# Substitutions in a helical minibinder against a bacterial HNH endonuclease

The target was a bacterial HNH endonuclease, or possibly one domain of it.

Target sequence: MPFIIEVTEQDIRREKDKARELRKTRWWQNIIAKGVCHWCGESFPKEELTMDHVVPITRGGSSSRGNLVPACKECNSRKKYLLPLEWEEWLNSAKDEK

The site consisted largely of loops, including Phe3 to Glu6, His38 and Trp39, and Val54, Val55 and Arg59, alongside a helical stretch from Pro84 to Asn92. The binder had 64 residues and approached with two helices.

Starting binder: GNQESGAMRRARRRLIAMLFRKLDRLLARLKQMKASGEASPEEIERTRREIKKTIDGIIFLYNQ

Co-folded model of the target and the binder:
């Protein structure tokens, strides 16, 4: 079913190819030109912003505009490297009451 | 404007974490159903729809 990803190797390759093409679009170039990381909210040169899938391809996410955000290298690494619960706790602690 | 409080942001993030755990369970169930061949097409399709709804929910919450 083309609208639900089963997370096969073929699905992953297809979604990565879609993401590569979307990176070339004016839509994406305008997003990174603003220079703001979606996760931390800080400003970066556009060459330090990556295309991050909100829901990763390996977990069924698609390469669609609603699922693609600019992320600085630190946030992209933490999101990829941390377990899902650790990532959410890191985000929560950054916004938690002091 | 609609200003989000720290408590509301924390609650939203906890919901996102719960949805990711649900998503992981649904993906594992779908994989098992297909490997076993014992699940009906209707059960498989229902599981796929739940996966889609869960993903859409996560995307919605992150794009507020």
């Amino acid at each position: 079913m083309p609208f639900i990803i089963e997370v096969t190797e073929q699905d992953i390759r297809r979604e990565k190819d879609k993401a590569r093409e979307l990176r070339k679009t004016r839509w994406w170039q305008n997003i990174i030109a603003k220079g703001v990381c979606h996760w931390c909210g800080e400003s970066f040169p556009k060459e330090e912003l990556t295309m991050d899938h909100v829901v990763p391809i390996t977990r069924g996410g698609s390469s669609s505009r609603g699922n693609l955000v600019p992320a600085c290298k630190e946030c992209n690494s933490r999101k990829k490297y941390l377990l899902p619960l650790e990532w959410e706790e890191w985000l929560n602690s950054a916004k938690d009451e002091k | 404007g609609n200003q989000e409080s720290g408590a509301m942001r924390r609650a939203r993030r906890r919901l996102i974490a719960m949805l990711f755990r649900k998503l992981d369970r649904l993906l594992a169930r779908l994989k098992q159903m297909k490997a076993s061949g014992e699940a009906s097409p209707e059960e498989i399709e229902r599981t796929r729809r739940e996966i889609k709804k869960t993903i859409d929910g996560i995307i919605f919450l992150y794009n507020q």

All structures and binding outcomes were computed, not measured experimentally. Each variant was built from and compared with the reference, the best design up to that point.

## 1. Leu23→Lys/Asn63→Leu

Binder Leu23 lay against target Arg59, while Asn63 grazed target His38, Gly66 and Val69. Replacing both tended to worsen predicted binding, so the starting design remained the reference. No reliable pose emerged to show which substitution was responsible.

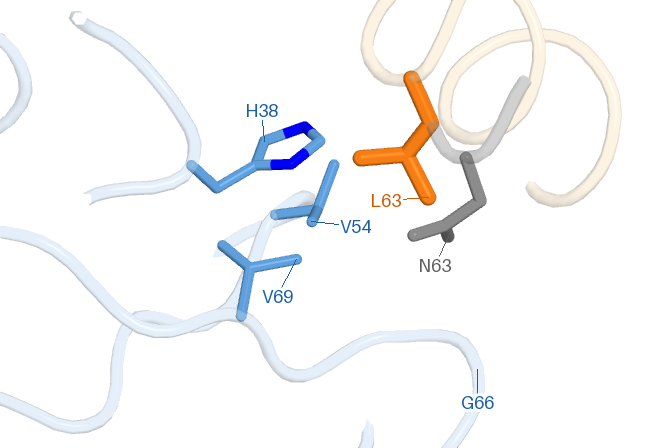
Asn63→Leu near target His38 and Val54, with the old side chain gray, the new one orange and target residues blue. Here and below, any dashes link polar atoms that lie close in one sampled model; some don't hold up in repeat predictions, and the text doesn't count them.

## 2. Arg13→Tyr/Leu23→Lys

Here the change at Leu23, beside target Arg59, accompanied one at binder Arg13, which only brushed target Glu88 and Asn92. Recognition was predicted to improve, and this variant became the reference.

Tyr13 settled against target Pro84, Trp87 and Glu88, plausibly a good surface for a flat ring. Lys23 hydrogen-bonded to the backbone of target Arg59 despite their like charges. The pose shifted, engaging binder Arg9, Arg10 and Arg14 with the target helix, while binder Ile16, Leu27 and Ile55 gave up contacts.

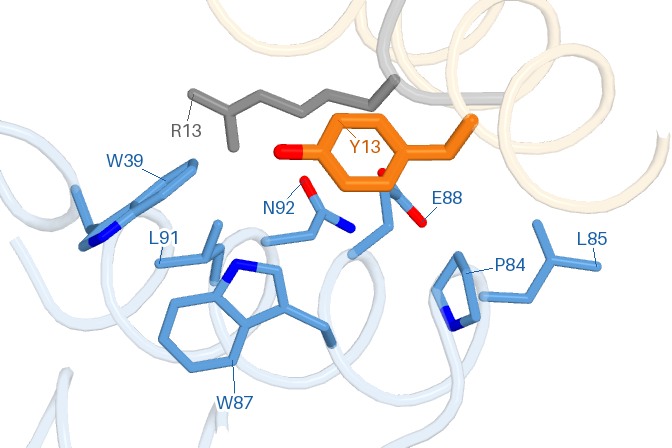
Arg13→Tyr beside target Pro84, Trp87 and Glu88.

## 3. Tyr13→Phe/Asn63→Gln

Tyr13 rested on the target helix, and Asn63 now hydrogen-bonded to target His38 and the Gly66 backbone. By the model's reckoning, this variant was a weaker binder than the reference. Phe13 kept the same packing partners, but Gln63 lost the His38 bond. Either that loss or the missing tyrosine hydroxyl could have mattered.

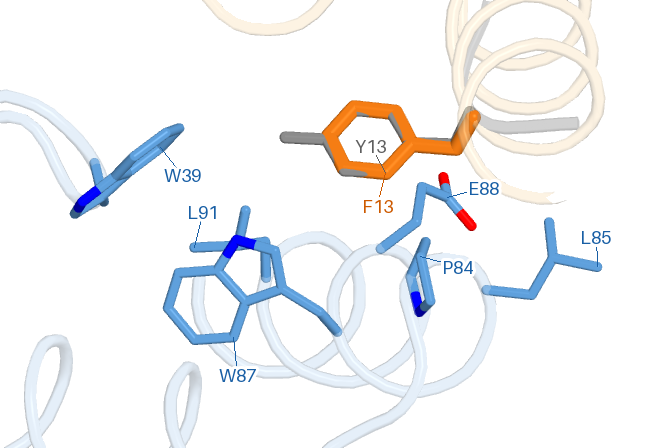
Tyr13→Phe with target Pro84, Trp87 and Glu88.

## 4. Arg9→Tyr/Leu27→Tyr

Binder Arg9 touched target Glu88 near Lys95, and Leu27 touched target Ile5. The double tyrosine variant performed far worse than the reference in the prediction and could not be placed reliably. Bulky rings may have fitted poorly at either position.

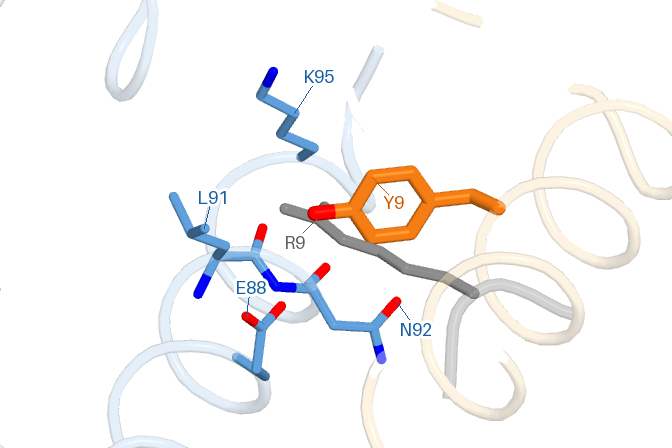
Arg9→Tyr near target Glu88 and Lys95.

## 5. Tyr13→Arg/Thr54→Val

Tyr13 covered target Pro84, Trp87 and Glu88, whereas binder Thr54 had no steady partner. Bearing these substitutions, the binder was expected to bind far less strongly, and its pose was uncertain. Removing the ring seemed the likelier cause.

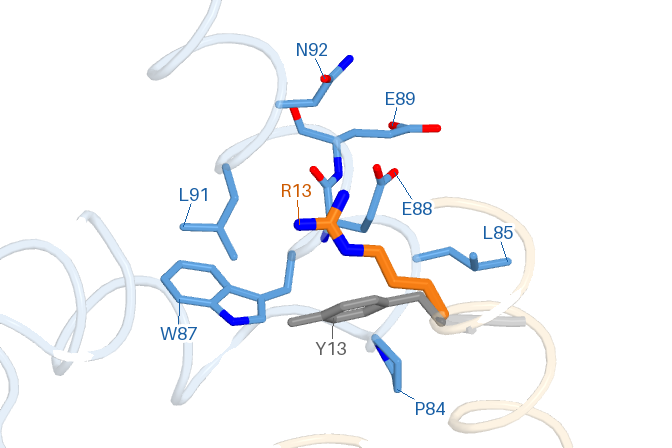
Tyr13→Arg laid onto the earlier pose, near target Pro84, Trp87 and Glu88.

## 6. Asp24→Glu/Ile51→Lys

Binder Asp24 formed a salt bridge with target Arg59, and Ile51 contacted target Ile5. Once both were replaced, the modelled interaction was undermined. Glu24 scarcely touched Arg59, suggesting that the bridge depended on length as well as charge, and Lys51 found no steady contact in place of the hydrophobic one.

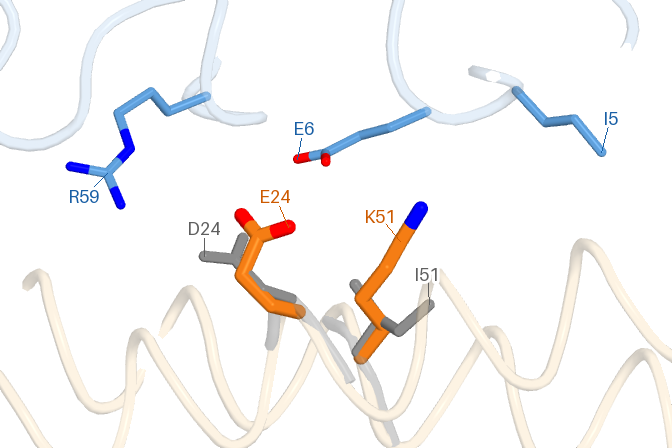
Asp24→Glu/Ile51→Lys with target Ile5, Glu6 and Arg59.

## 7. Tyr13→Leu/Phe20→Trp

Consider changing both Tyr13, on the target helix, and binder Phe20, which sat among target Val55, Arg59 and Pro84. This tended to worsen predicted binding.

Trp20 kept those partners and added a hydrogen bond to target Glu88, but Leu13 moved to target Leu91 and Asn92. Binder Arg9, Arg10 and Arg14 lost their earlier packing, and gains elsewhere apparently did not compensate.

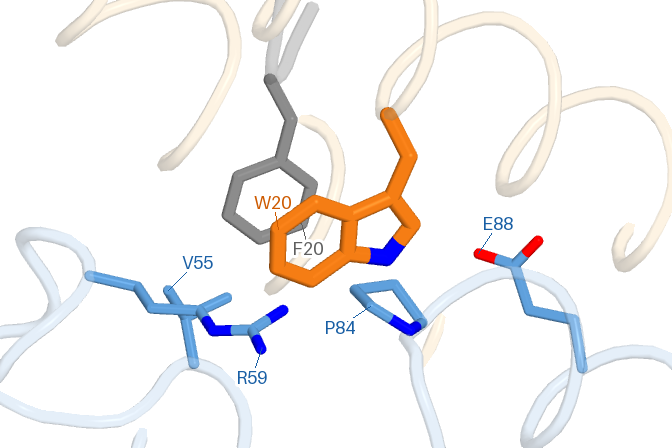
Phe20→Trp among target Val55, Arg59, Pro84 and Glu88.

## 8. Tyr13→Thr/Phe20→Tyr

The same two binder rings, both touching target Pro84, were changed again. Recognition was predicted to deteriorate sharply, with no dependable pose. Threonine was probably too small to replace a ring, and a hydroxyl at position 20 may have been hard to bury.

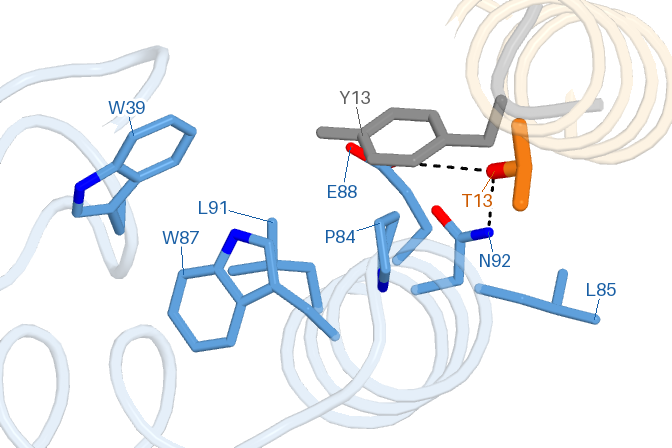
Tyr13→Thr near target Pro84, Trp87 and Glu88.

## 9. Tyr13→Arg/Glu38→Arg

Tyr13 faced the target helix, while Glu38, in the binder's loop, had no lasting target contact. The model judged this variant a far weaker binder and left its placement unresolved. Echoing variant 5 with a different companion substitution, this pointed toward the loss of Tyr13.

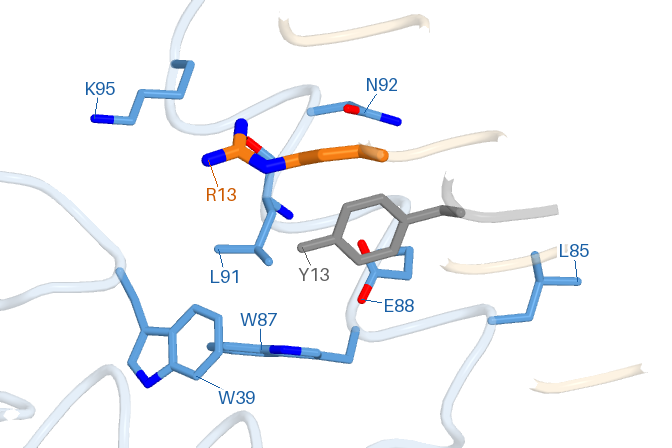
Tyr13→Arg with target Trp87, Glu88 and Leu91.

## 10. Lys23→Pro/Tyr62→Asn

Lys23 bonded to the backbone of target Arg59, and binder Tyr62 leaned on target Trp39 and Val54. The variant fared far worse in the prediction, without a settled pose. Proline could have disrupted the first helix, and asparagine offered little of the ring's surface.

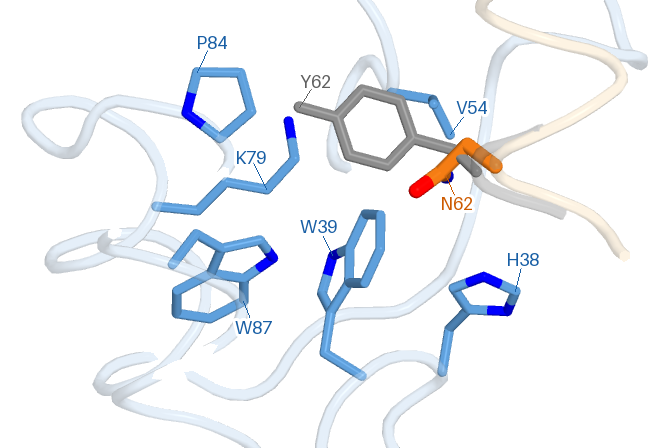
Tyr62→Asn laid onto the earlier pose, beside target Trp39 and Val54.

## 11. Lys34→Leu/Tyr62→Phe

Binder Lys34 made a salt bridge with target Glu6, and Tyr62 met target Trp39 and Val54. Carrying both substitutions, the binder was predicted to bind much less strongly, and no clear pose formed. Leucine could not supply the bridge, though losing the tyrosine hydroxyl may also have contributed.

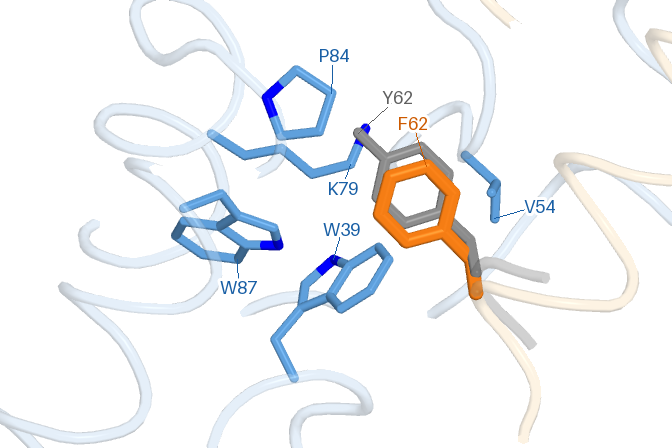
Tyr62→Phe near target Trp39, Val54 and Lys79.

## 12. Arg9→Tyr/Leu30→Arg

Binder Arg9 lay along target Glu88, and Leu30 against target Ile5 and Glu6. Once both were changed, the computed interaction was severely undermined and the pose became doubtful. Tyr9, shared with variant 4, was suspect, but each time a contacting leucine had also been removed.

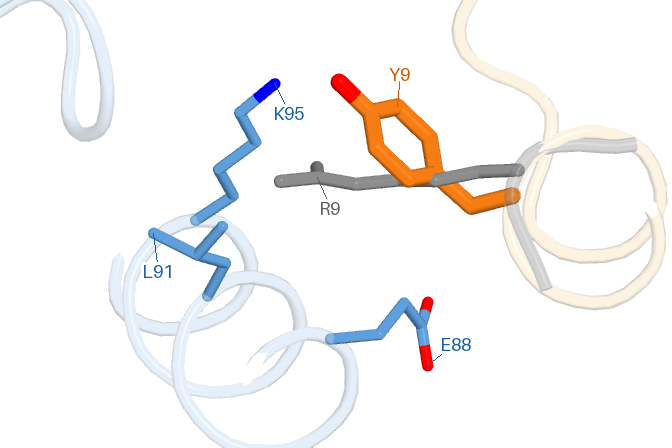
Arg9→Tyr laid onto the earlier pose, near target Glu88, Leu91 and Lys95.

## 13. Lys34→Arg/Ile59→Thr

Consider substitutions at binder Lys34, paired with target Glu6, and binder Ile59, against target Val55 and Asn67. Together they tended to weaken predicted binding. Arg34 preserved the salt bridge, while Thr59 gained a hydrogen bond to Asn67 but lost Val55, probably a poor exchange for hydrophobic packing.

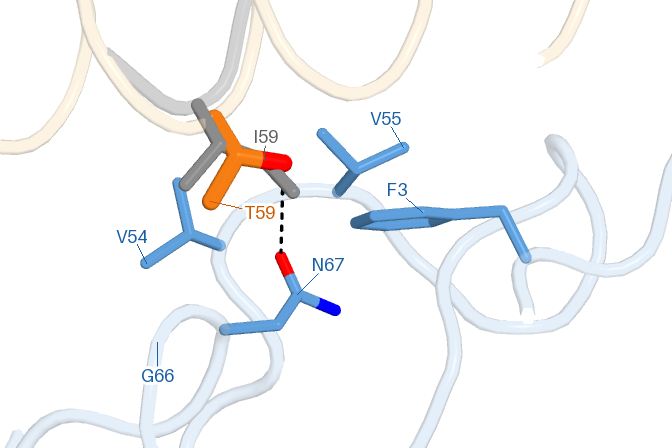
Ile59→Thr beside target Val55 and Asn67.

## 14. Asp24→Glu/Tyr62→Leu

Asp24 bridged to target Arg59, and Tyr62 covered target Trp39 and Val54. With these substitutions, recognition was expected to deteriorate greatly. The pose was unreliable, but a weakened bridge, as in variant 6, may have compounded the loss of the ring.

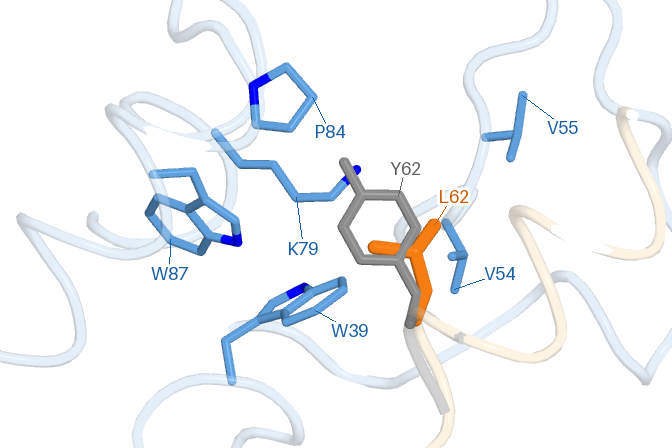
Tyr62→Leu laid onto the earlier pose, with target Trp39 and Val54.

## 15. Lys31→Ser/Tyr62→Met

Binder Lys31 only skimmed target Glu6, whereas Tyr62 packed against target Trp39 and Val54. By the model's reckoning, this was a far weaker binder, with no trustworthy pose. Given how little Lys31 touched, flexible methionine was probably an inadequate stand-in for tyrosine.

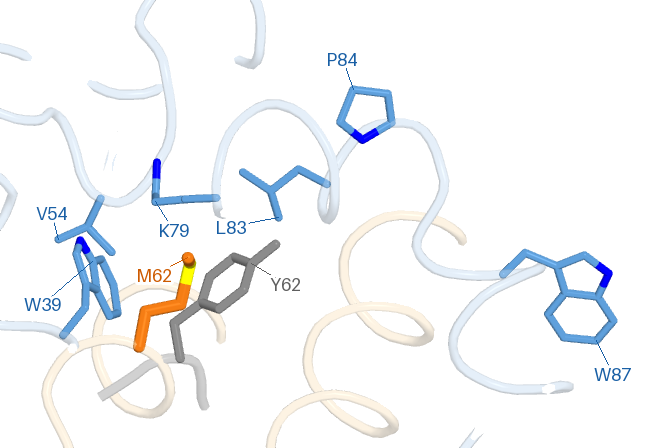
Tyr62→Met near target Trp39, Val54 and Lys79.

## 16. Gln32→Arg/Asn63→Leu

Binder Gln32 had no steady partner, and Asn63 hydrogen-bonded to target His38 and the Gly66 backbone. Against the target, this variant was predicted to perform far better, and it became the reference.

Leu63 packed against target His38 and Val54, binder Ile55 regained target Val55, and Arg32 remained unengaged. Hydrophobic packing at position 63 was the likelier explanation, though it was never tested alone. Leu63 had also appeared in variant 1, which lacked Tyr13, so any benefit may depend on context.

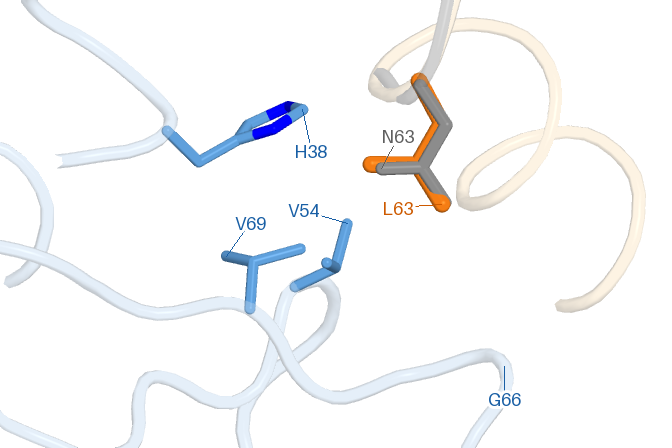
Asn63→Leu with target His38, Val54, Gly66 and Val69.

## 17. Lys52→Ile/Asp56→Leu

Binder Lys52 rested on target Phe3, which binder Asp56 just grazed. Bearing both substitutions, the binder was predicted to bind less strongly than the new reference. Both new side chains packed against Phe3, and Ile52 also reached target Ile5. The contacts did not readily explain the decline, although binder Arg9 came near the like charge of target Lys95.

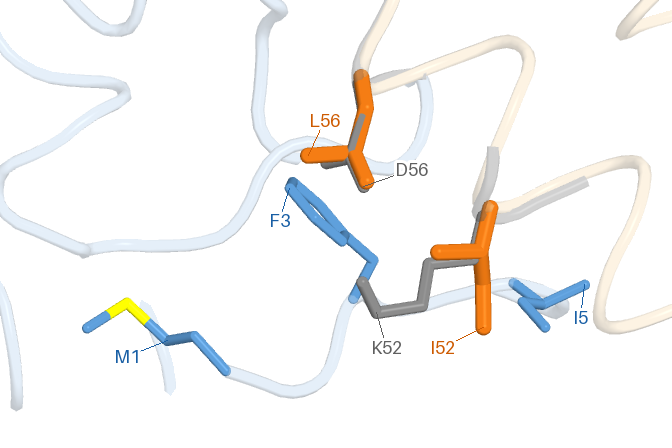
Lys52→Ile/Asp56→Leu beside target Met1, Phe3 and Ile5.

## What this target wants from a binder

The best design was variant 16, carrying Arg13→Tyr/Leu23→Lys/Gln32→Arg/Asn63→Leu. It had a confidently modelled interface and far better predicted binding than the start.

Final binder: GNQESGAMRRARYRLIAMLFRKKDRLLARLKRMKASGEASPEEIERTRREIKKTIDGIIFLYLQ

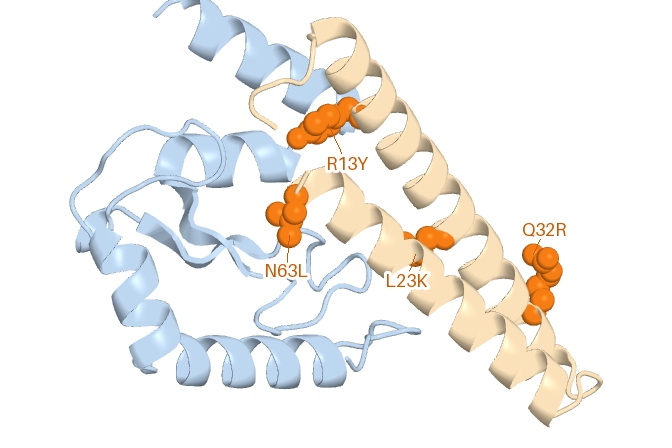
The final complex, with the target pale blue, the binder pale orange and side chains that differ from the start as orange spheres.

The predictions favored aromatic side chains at three binder positions: Tyr13 on target Pro84, Trp87 and Glu88; Phe20 on target Val55, Arg59 and Pro84; and Tyr62 on target Trp39 and Val54. They also favored aliphatic packing, with binder Leu63 on target His38 and Val54, binder Ile55 and Ile59 on target Val55, and binder Leu27 and Ile51 on target Ile5. Around these, binder Arg9, Asp24 and Lys34 formed salt bridges with target Glu88, Arg59 and Glu6, respectively.

Because substitutions came in pairs, individual preferences remain inferences. On that footing, the predictions argued against replacing the binder's tyrosines at 13 and 62, lengthening Asp24, putting tyrosine at 9 or polar residues at 51 and 59, or making 52 and 56 hydrophobic together.